An arginine flanked by two more arginines marks this site, a stripe of positive charge on one helix of a Pseudomonadota XRE family transcriptional regulator. Nearby lie a glutamate and a patch of alanines and leucines.

The target sequence is: MTVDSFEISLPSSEEIRALIKEAGLTRAEAAALIHVPRRRLNRWVSPEDSMDYREMPLSAYELLLIKLNKHPIYKKVNSDH

The starting binder is an antibody Fv: VH: QVQLVQSGAEVKKPGSSVKVSCKASGGTFNSRLISWVRQAPGQGLEWMGWIILNYGSTNYAQKFQGRVIITADESSNTAYMELNSLKSEDTAVYYCAKPLLDDDDDDDDGASDARFIWGQGTMVTVSS VL: DIVLTQTPLSLPVSLGDQASISCRSSQSLDDDDGGYDLHWYLQKPGQSPKLLIYKASNRASGVPDRFSGSGSGTDFTLKISRVEAEDLGVYFCSQSPYYFILTFGAGTKLELK

Predicted starting complex, target first:
Amino acid sequence: MTVDSFEISLPSSEEIRALIKEAGLTRAEAAALIHVPRRRLNRWVSPEDSMDYREMPLSAYELLLIKLNKHPIYKKVNSDH
Amino acid sequence: QVQLVQSGAEVKKPGSSVKVSCKASGGTFNSRLISWVRQAPGQGLEWMGWIILNYGSTNYAQKFQGRVIITADESSNTAYMELNSLKSEDTAVYYCAKPLLDDDDDDDDGASDARFIWGQGTMVTVSS
Amino acid sequence: DIVLTQTPLSLPVSLGDQASISCRSSQSLDDDDGGYDLHWYLQKPGQSPKLLIYKASNRASGVPDRFSGSGSGTDFTLKISRVEAEDLGVYFCSQSPYYFILTFGAGTKLELK
């Protein structure tokens, strides 16, 4: 798999919420980690049939994966010495 | 109930460094974000940076970039703020503060973004 | 970076007076939801700051109704309808951006004449 051929797709809001919980983060901490307001992240992980739901930008999702060290290609640097 | 307990007062010479600790204890922690703020005598509050303890992610105020290092020991729920190349202008009370962020907070107009639990403060005096 | 400018820096009052404190921001503080990211804190001597008003106009829990906040965009005001002895101290406006970066005004000392 190369950077040029790799595609990543947005999972469901429920899967993103589960990802955050599994990482041991509150939603507010996840929002701080990716530099967005807590309320905006809360909308992204709301039930998809809710009036509050907004689709998470793919760029924000990729940044979250990188910050959690779960991105399949791009990894966080400086995590160890 | 969560409390933030800071290390004791310090007297430092210009050009040296100081490292202040902030331990979170008691209650249930909903957020592991610790912010550092200082207040020079007779002056206002000045934000220095934050850290998320369990991930080590930091964000520093531009004024302190390059002089401040915020670190954490997740196992003891302790954050540290180190300020290097001290000057007399760095004489201040240094506070740690934790935003009150609950998983189940109802969002009552964003009050959670403005509410903080504060440490007792640590006086750092920089003098020749 | 956002600069918050408070006026006055010192506000001498008699008990029972109305007090008014201004905070001006170098940039608009509009949030994405039609509110404003501007908060007011009171710091009494020897104490940490305590939240009074959040999002420009909302009183925090337990704050007496003699405190009110108003304003929009770049210009905000805190008013105390009748100053009581427990209200003396330093008032800070603060901006709380979505990164938990805190910007504070220089403070307004409310003190007896």

Binder residues carry H: or L: for the heavy or light chain, numbered sequentially along each, and target residues have no prefix. Every structure here is computed, and every verdict on binding comes from a prediction rather than a measurement.

At the start, binder aspartates pair with R38, R39, R40 and R43. CDR-H1 hydrogen bonds to E29, CDR-H2 covers L25, A32, L33 and L68, and CDR-L3 lies against A32, H35 and P37. A script chooses the substitutions, and each variant is compared with its parent, the best design so far.

Predicted binding with H:S57A, H:D109E and L:Y98M holds. In CDR-L3, methionine keeps the tyrosine's contact with P37 but gives up H35, suggesting that a flexible hydrophobic side chain can serve here. H:57 in CDR-H2 only grazes L33 either way, and H:109 in CDR-H3 has no lasting contact. The parent stays.

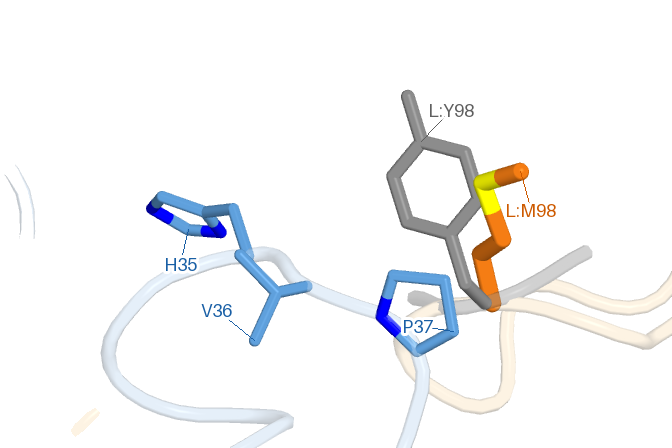
L:Y98M beside H35, V36 and P37, with the old side chain gray, the new one orange and target residues blue. In every panel, a dashed line is a polar contact in that particular model; the description keeps to bonds found in a majority of the models.

H:N30R with H:S112A versus the parent is a predicted tie. The CDR-H1 arginine could in principle pair with E29, but like the asparagine it only skims T26 and E29. In CDR-H3, alanine loses the serine's faint touch on R38. Neither substitution is kept.

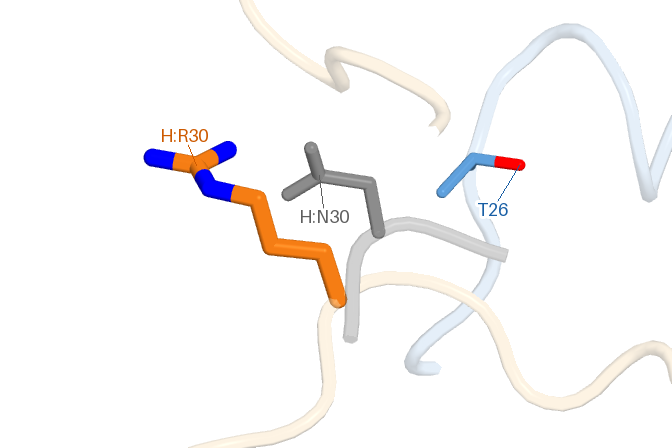
H:N30R near T26.

Modeling suggests that, upon H:A111Y, the binder gains affinity for the target. Neither side chain at this CDR-H3 position makes steady contact, so any effect is probably indirect. Perhaps the larger ring reshapes the loop, since H:D107 now rests against R39. H:Y55 also picks up L33. This variant becomes the parent.

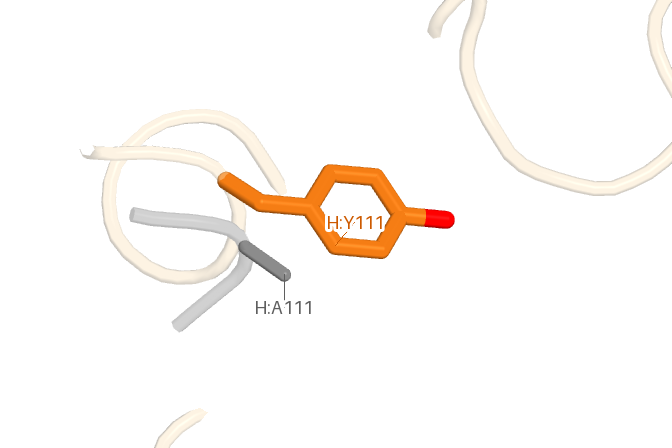
H:A111Y, with no target residue close enough to draw.

Once L:D30E and L:P97I are introduced, the predicted interaction strengthens. L:30 in CDR-L1 stays off the target, and L:97 in CDR-L3 brushes P37 before and after. Elsewhere, L:D31 gains a salt bridge to R39 as H:D107 lets go of it. That charge pair may explain the gain, though neither substitution can be credited alone. Both carry forward.

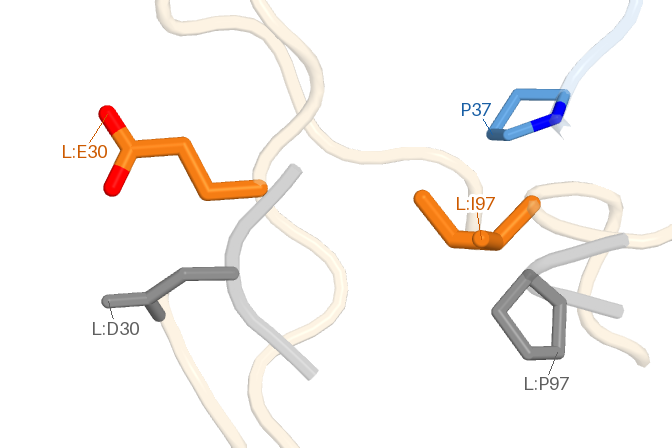
L:P97I and L:D30E, with the target's P37.

Predicted binding with H:R32P and L:D32G worsens sharply. In CDR-H1, proline still touches E29, but the arginine's backbone hydrogen bond to it is gone, as expected of a residue with no amide hydrogen. In CDR-L1, glycine forfeits the salt bridge to R40. A new bridge from H:D104 to R27 apparently cannot compensate, and the parent stands.

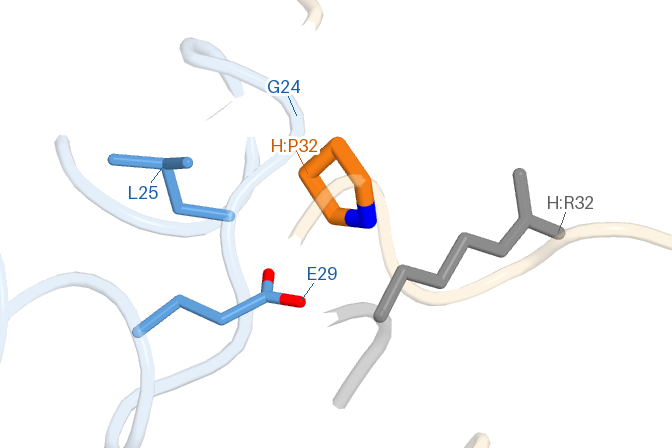
H:R32P beside G24, L25 and E29.

For H:Y55L, H:D113E and L:D37Q against the parent, the predicted advantage goes to the variant. In CDR-H2, leucine keeps L25 while dropping the tyrosine's contact with L33 and its hydrogen bond to the K67 backbone. H:E113 in CDR-H3 preserves the bridges to R38 and R39, whereas L:Q37 in CDR-L1 gives up its bridge to R39.

Around them, H:I52 reaches L25 and the H:L33 backbone bonds to E29. The smaller leucine may let the heavy chain settle closer, but the substitutions arrive together. All three are kept.

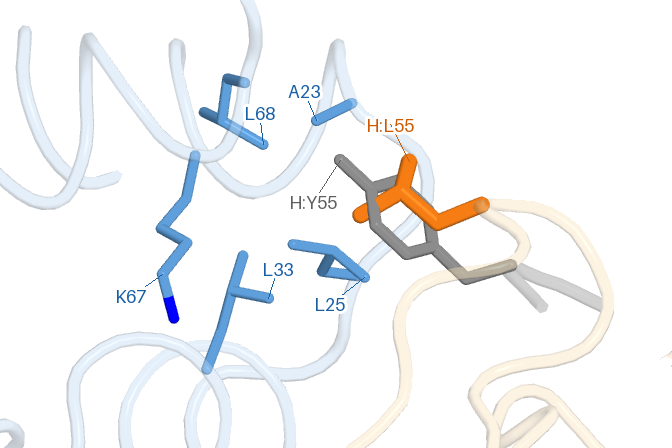
H:Y55L among A23, L25, L33, K67 and L68.

In the model, the binder loses affinity upon L:D31Q and L:I97V. Valine meets P37 just as isoleucine does in this parent. Glutamine still lies along R39, but offers a neutral hydrogen bond in place of a salt bridge, and neighboring L:D32 shifts from R40 to R43. The lost charge looks the likelier cause, and the variant is dropped.

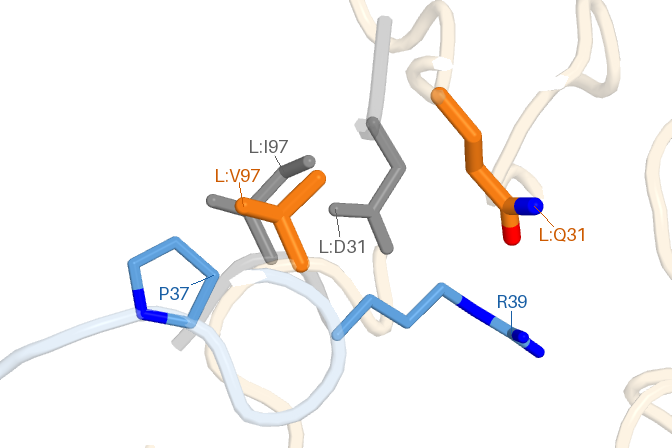
L:D31Q and L:I97V with R39 and P37.

Once H:D104F, L:D31N and L:Y98F go in, the modeled interaction weakens greatly. H:D104 in CDR-H3 lies against T26 and R27 and hydrogen bonds to the backbone of R27 and A28. Phenylalanine's side chain cannot make such bonds and loses contact, with H:D103 partly filling in. L:N31 loses the R39 bridge, while L:F98 keeps V36 and P37. The missing aspartates are the natural suspects, and the parent remains.

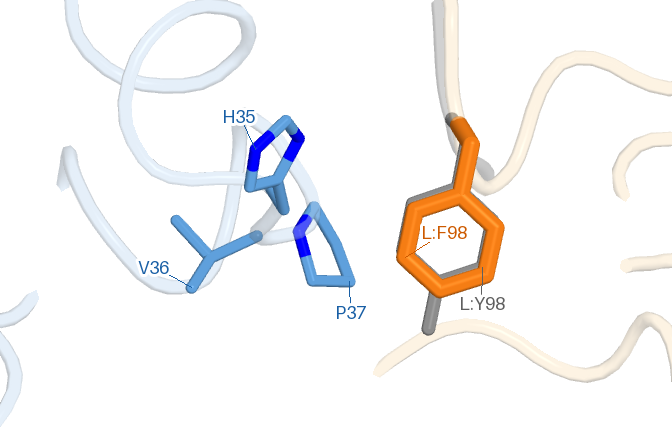
L:Y98F against H35, V36 and P37.

Computed binding with H:L101G and L:F100I falls steeply. In CDR-H3, glycine removes the leucine that leans on R38, a reminder that arginine offers a nonpolar stem as well as a charge. In CDR-L3, phenylalanine spans A28, E29 and A32, but isoleucine reaches only A32. Both changes plausibly leave gaps, and neither is kept.

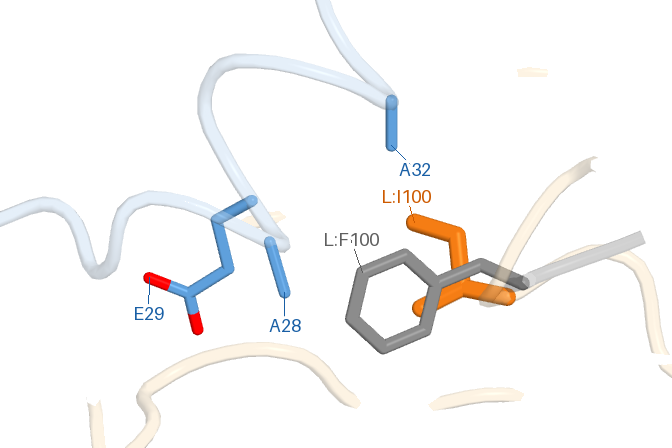
L:F100I facing A28, E29 and A32.

H:S31Y with L:Q37D versus the parent gives the predicted advantage to the parent. The small CDR-H1 serine hydrogen bonds to E29, while tyrosine only grazes T26 and E29, perhaps too long to place its hydroxyl. L:D37 restores a bridge to R39, but H:W50 and H:I52 lose L33 and L25 respectively. An added charge pair is no guarantee, and the variant is set aside.

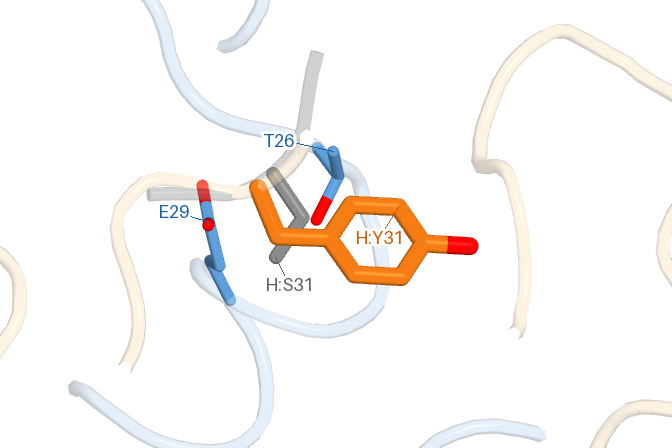
H:S31Y near T26 and E29.

Modeling suggests that, upon H:L55Y, the binder loses affinity. This lone reversal isolates one of the earlier substitutions. Tyrosine keeps L25 and adds L68 and a hydrogen bond to the A23 backbone, yet H:L33 loses its hold on E29 and H:W50 leaves L33. The ring seems to gain its own contacts at its neighbors' expense, so leucine stays.

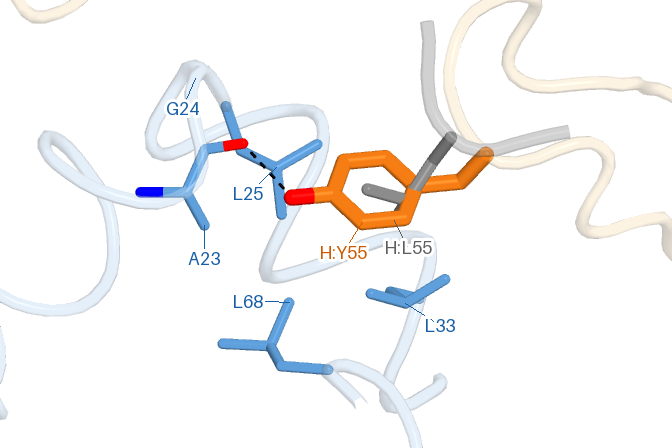
H:L55Y among A23, G24, L25, L33 and L68.

With H:D104G, L:D32E and L:Y98E in place, the predicted interaction weakens markedly. Glycine abandons T26, R27 and A28. L:E98 leaves V36 and P37, nonpolar partners ill suited to a carboxylate. L:E32 still bridges R40 and adds a bridge to R43, though it no longer lies along R39. The two vacated patches probably matter more, and the parent is unchanged.

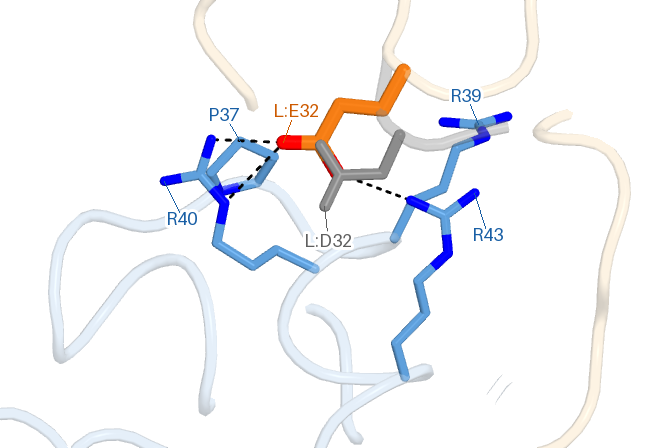
L:D32E with P37, R39, R40 and R43.

Predicted binding with L:D33N and L:Y99L improves. In CDR-L1, asparagine stays against R39 without the salt bridge. In CDR-L3, leucine only brushes A28 and R38, where tyrosine sits firmly on A28. These contacts do not explain the gain, although R39 already has L:D31 and H:E113 as partners and may not need another acid. Both substitutions join the parent.

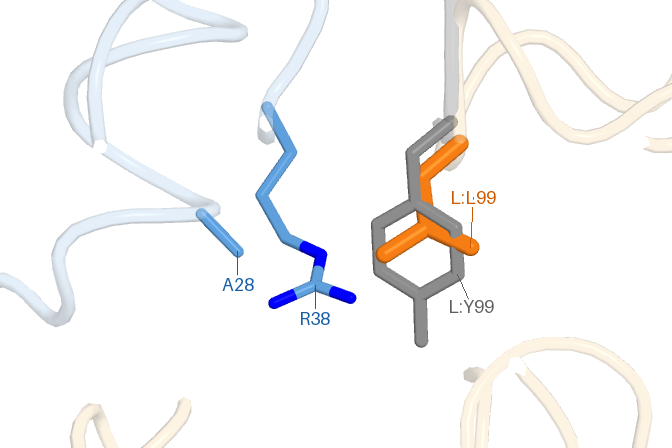
L:Y99L near A28 and R38.

For L:L99A against the parent, the prediction favors the parent. Alanine skims A28 and A32, hardly less contact than leucine makes. Elsewhere, however, H:I52 leaves L25, H:N54 loses the G24 backbone and H:D108 loses its bridge to R38, while H:L55 and H:E113 gain contacts. Leucine's bulk may help set how the binder sits, and it is retained.

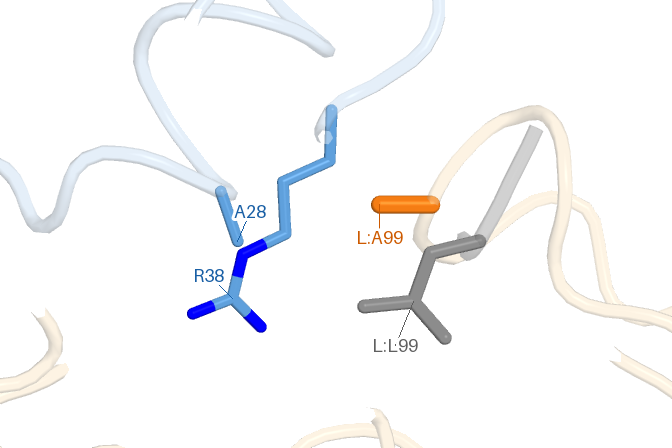
L:L99A near A28 and R38.

Upon H:L55Y, H:G110W and L:N33D, the modeled binder loses much of its affinity. Tyrosine again touches L25 and L68. Tryptophan in CDR-H3 grazes R39 just as glycine does, and L:D33 leaves R39 to bridge R43. Meanwhile L:F100 loses E29. Since H:L55Y is unfavorable alone, it probably contributes, but the others' shares are unknown. None is kept.

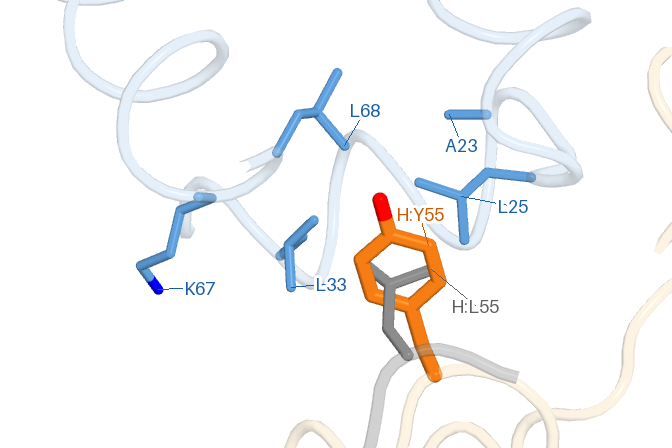
H:L55Y among A23, L25, L33, K67 and L68.

Once H:W50Y and L:D31S are introduced, the computed interaction weakens severely. The CDR-H2 tyrosine keeps tryptophan's contact with A32 and adds a hydrogen bond to its backbone. Short, neutral serine loses the R39 salt bridge, and both H:L33 and L:F100 lose packing against E29. Every replacement of L:D31 has come in a losing variant, which implicates its charge without clearing H:W50Y. The parent stays.

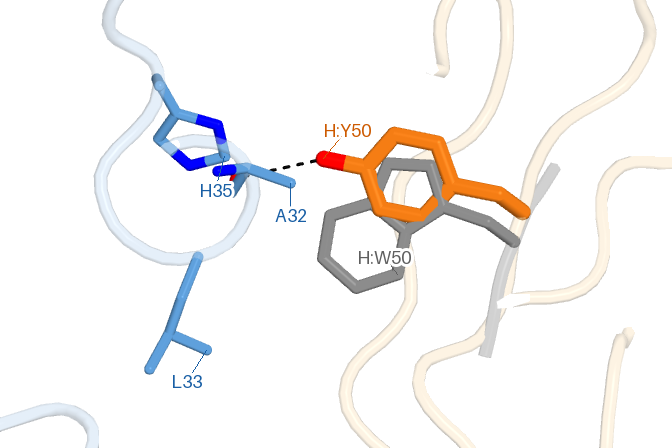
H:W50Y beside A32, L33 and H35.

Predicted binding with H:E113W and L:L99K worsens drastically. The model cannot place this variant reliably, so its contacts are unknown. Tryptophan removes the acid that bridges R38 and R39, and lysine puts positive charge where leucine brushes R38. Either could plausibly upset docking on so basic a surface, and both are discarded.

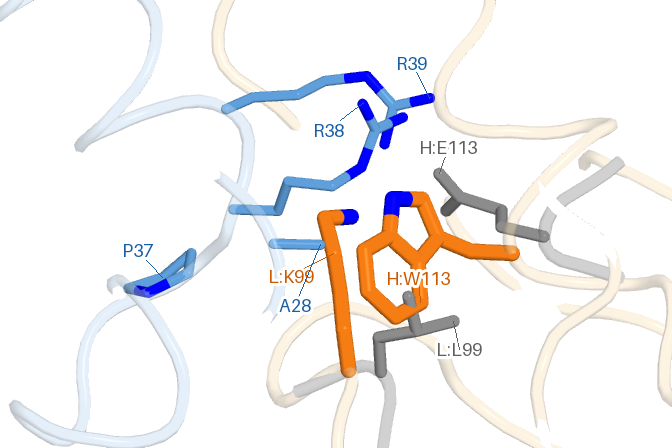
H:E113W and L:L99K laid onto the parent's pose, with A28, P37, R38 and R39.

The best design overall carries H:Y55L, H:A111Y, H:D113E, L:D30E, L:D33N, L:D37Q, L:P97I and L:Y99L. It is predicted to bind far better than the start, with a confidently modeled interface.

Its sequence is: VH: QVQLVQSGAEVKKPGSSVKVSCKASGGTFNSRLISWVRQAPGQGLEWMGWIILNLGSTNYAQKFQGRVIITADESSNTAYMELNSLKSEDTAVYYCAKPLLDDDDDDDDGYSEARFIWGQGTMVTVSS VL: DIVLTQTPLSLPVSLGDQASISCRSSQSLEDDNGGYQLHWYLQKPGQSPKLLIYKASNRASGVPDRFSGSGSGTDFTLKISRVEAEDLGVYFCSQSIYLFILTFGAGTKLELK

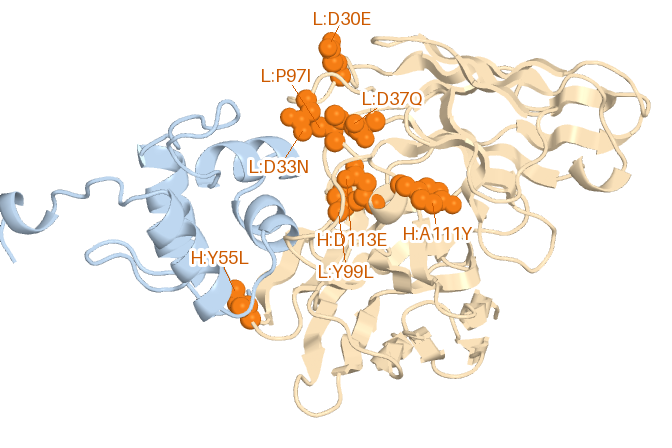
The final complex, with the target pale blue, the binder pale orange and side chains that differ from the start as orange spheres.

For this target, the predictions favor well-placed acids facing the arginines: L:D31 for R39, L:D32 for R40, H:D108 for R38 and H:E113 for both R38 and R39. Extra acid is not automatically useful, since L:33 and L:37 are neutral in the best design. Around the start of the neighboring helix, they favor H:D104 against T26 and R27, a small hydrogen-bonding H:S31 at E29, and backbones at H:32 and H:33 that can bond to the same glutamate.

The rest calls for fitted nonpolar side chains: H:W50 and L:F100 over A32, H:I52 and H:L55 at L25, H:L101 along R38, and hydrophobic residues at L:97 and L:98 by P37. The clearest single-substitution evidence supports tyrosine over alanine at H:111, leucine over tyrosine at H:55 and leucine over alanine at L:99.

The other warnings come from combined substitutions and are less certain. The predictions argue against neutralizing the central acids, putting proline at H:32, shrinking H:L101 or L:F100, and placing an acid at L:98 or a lysine at L:99.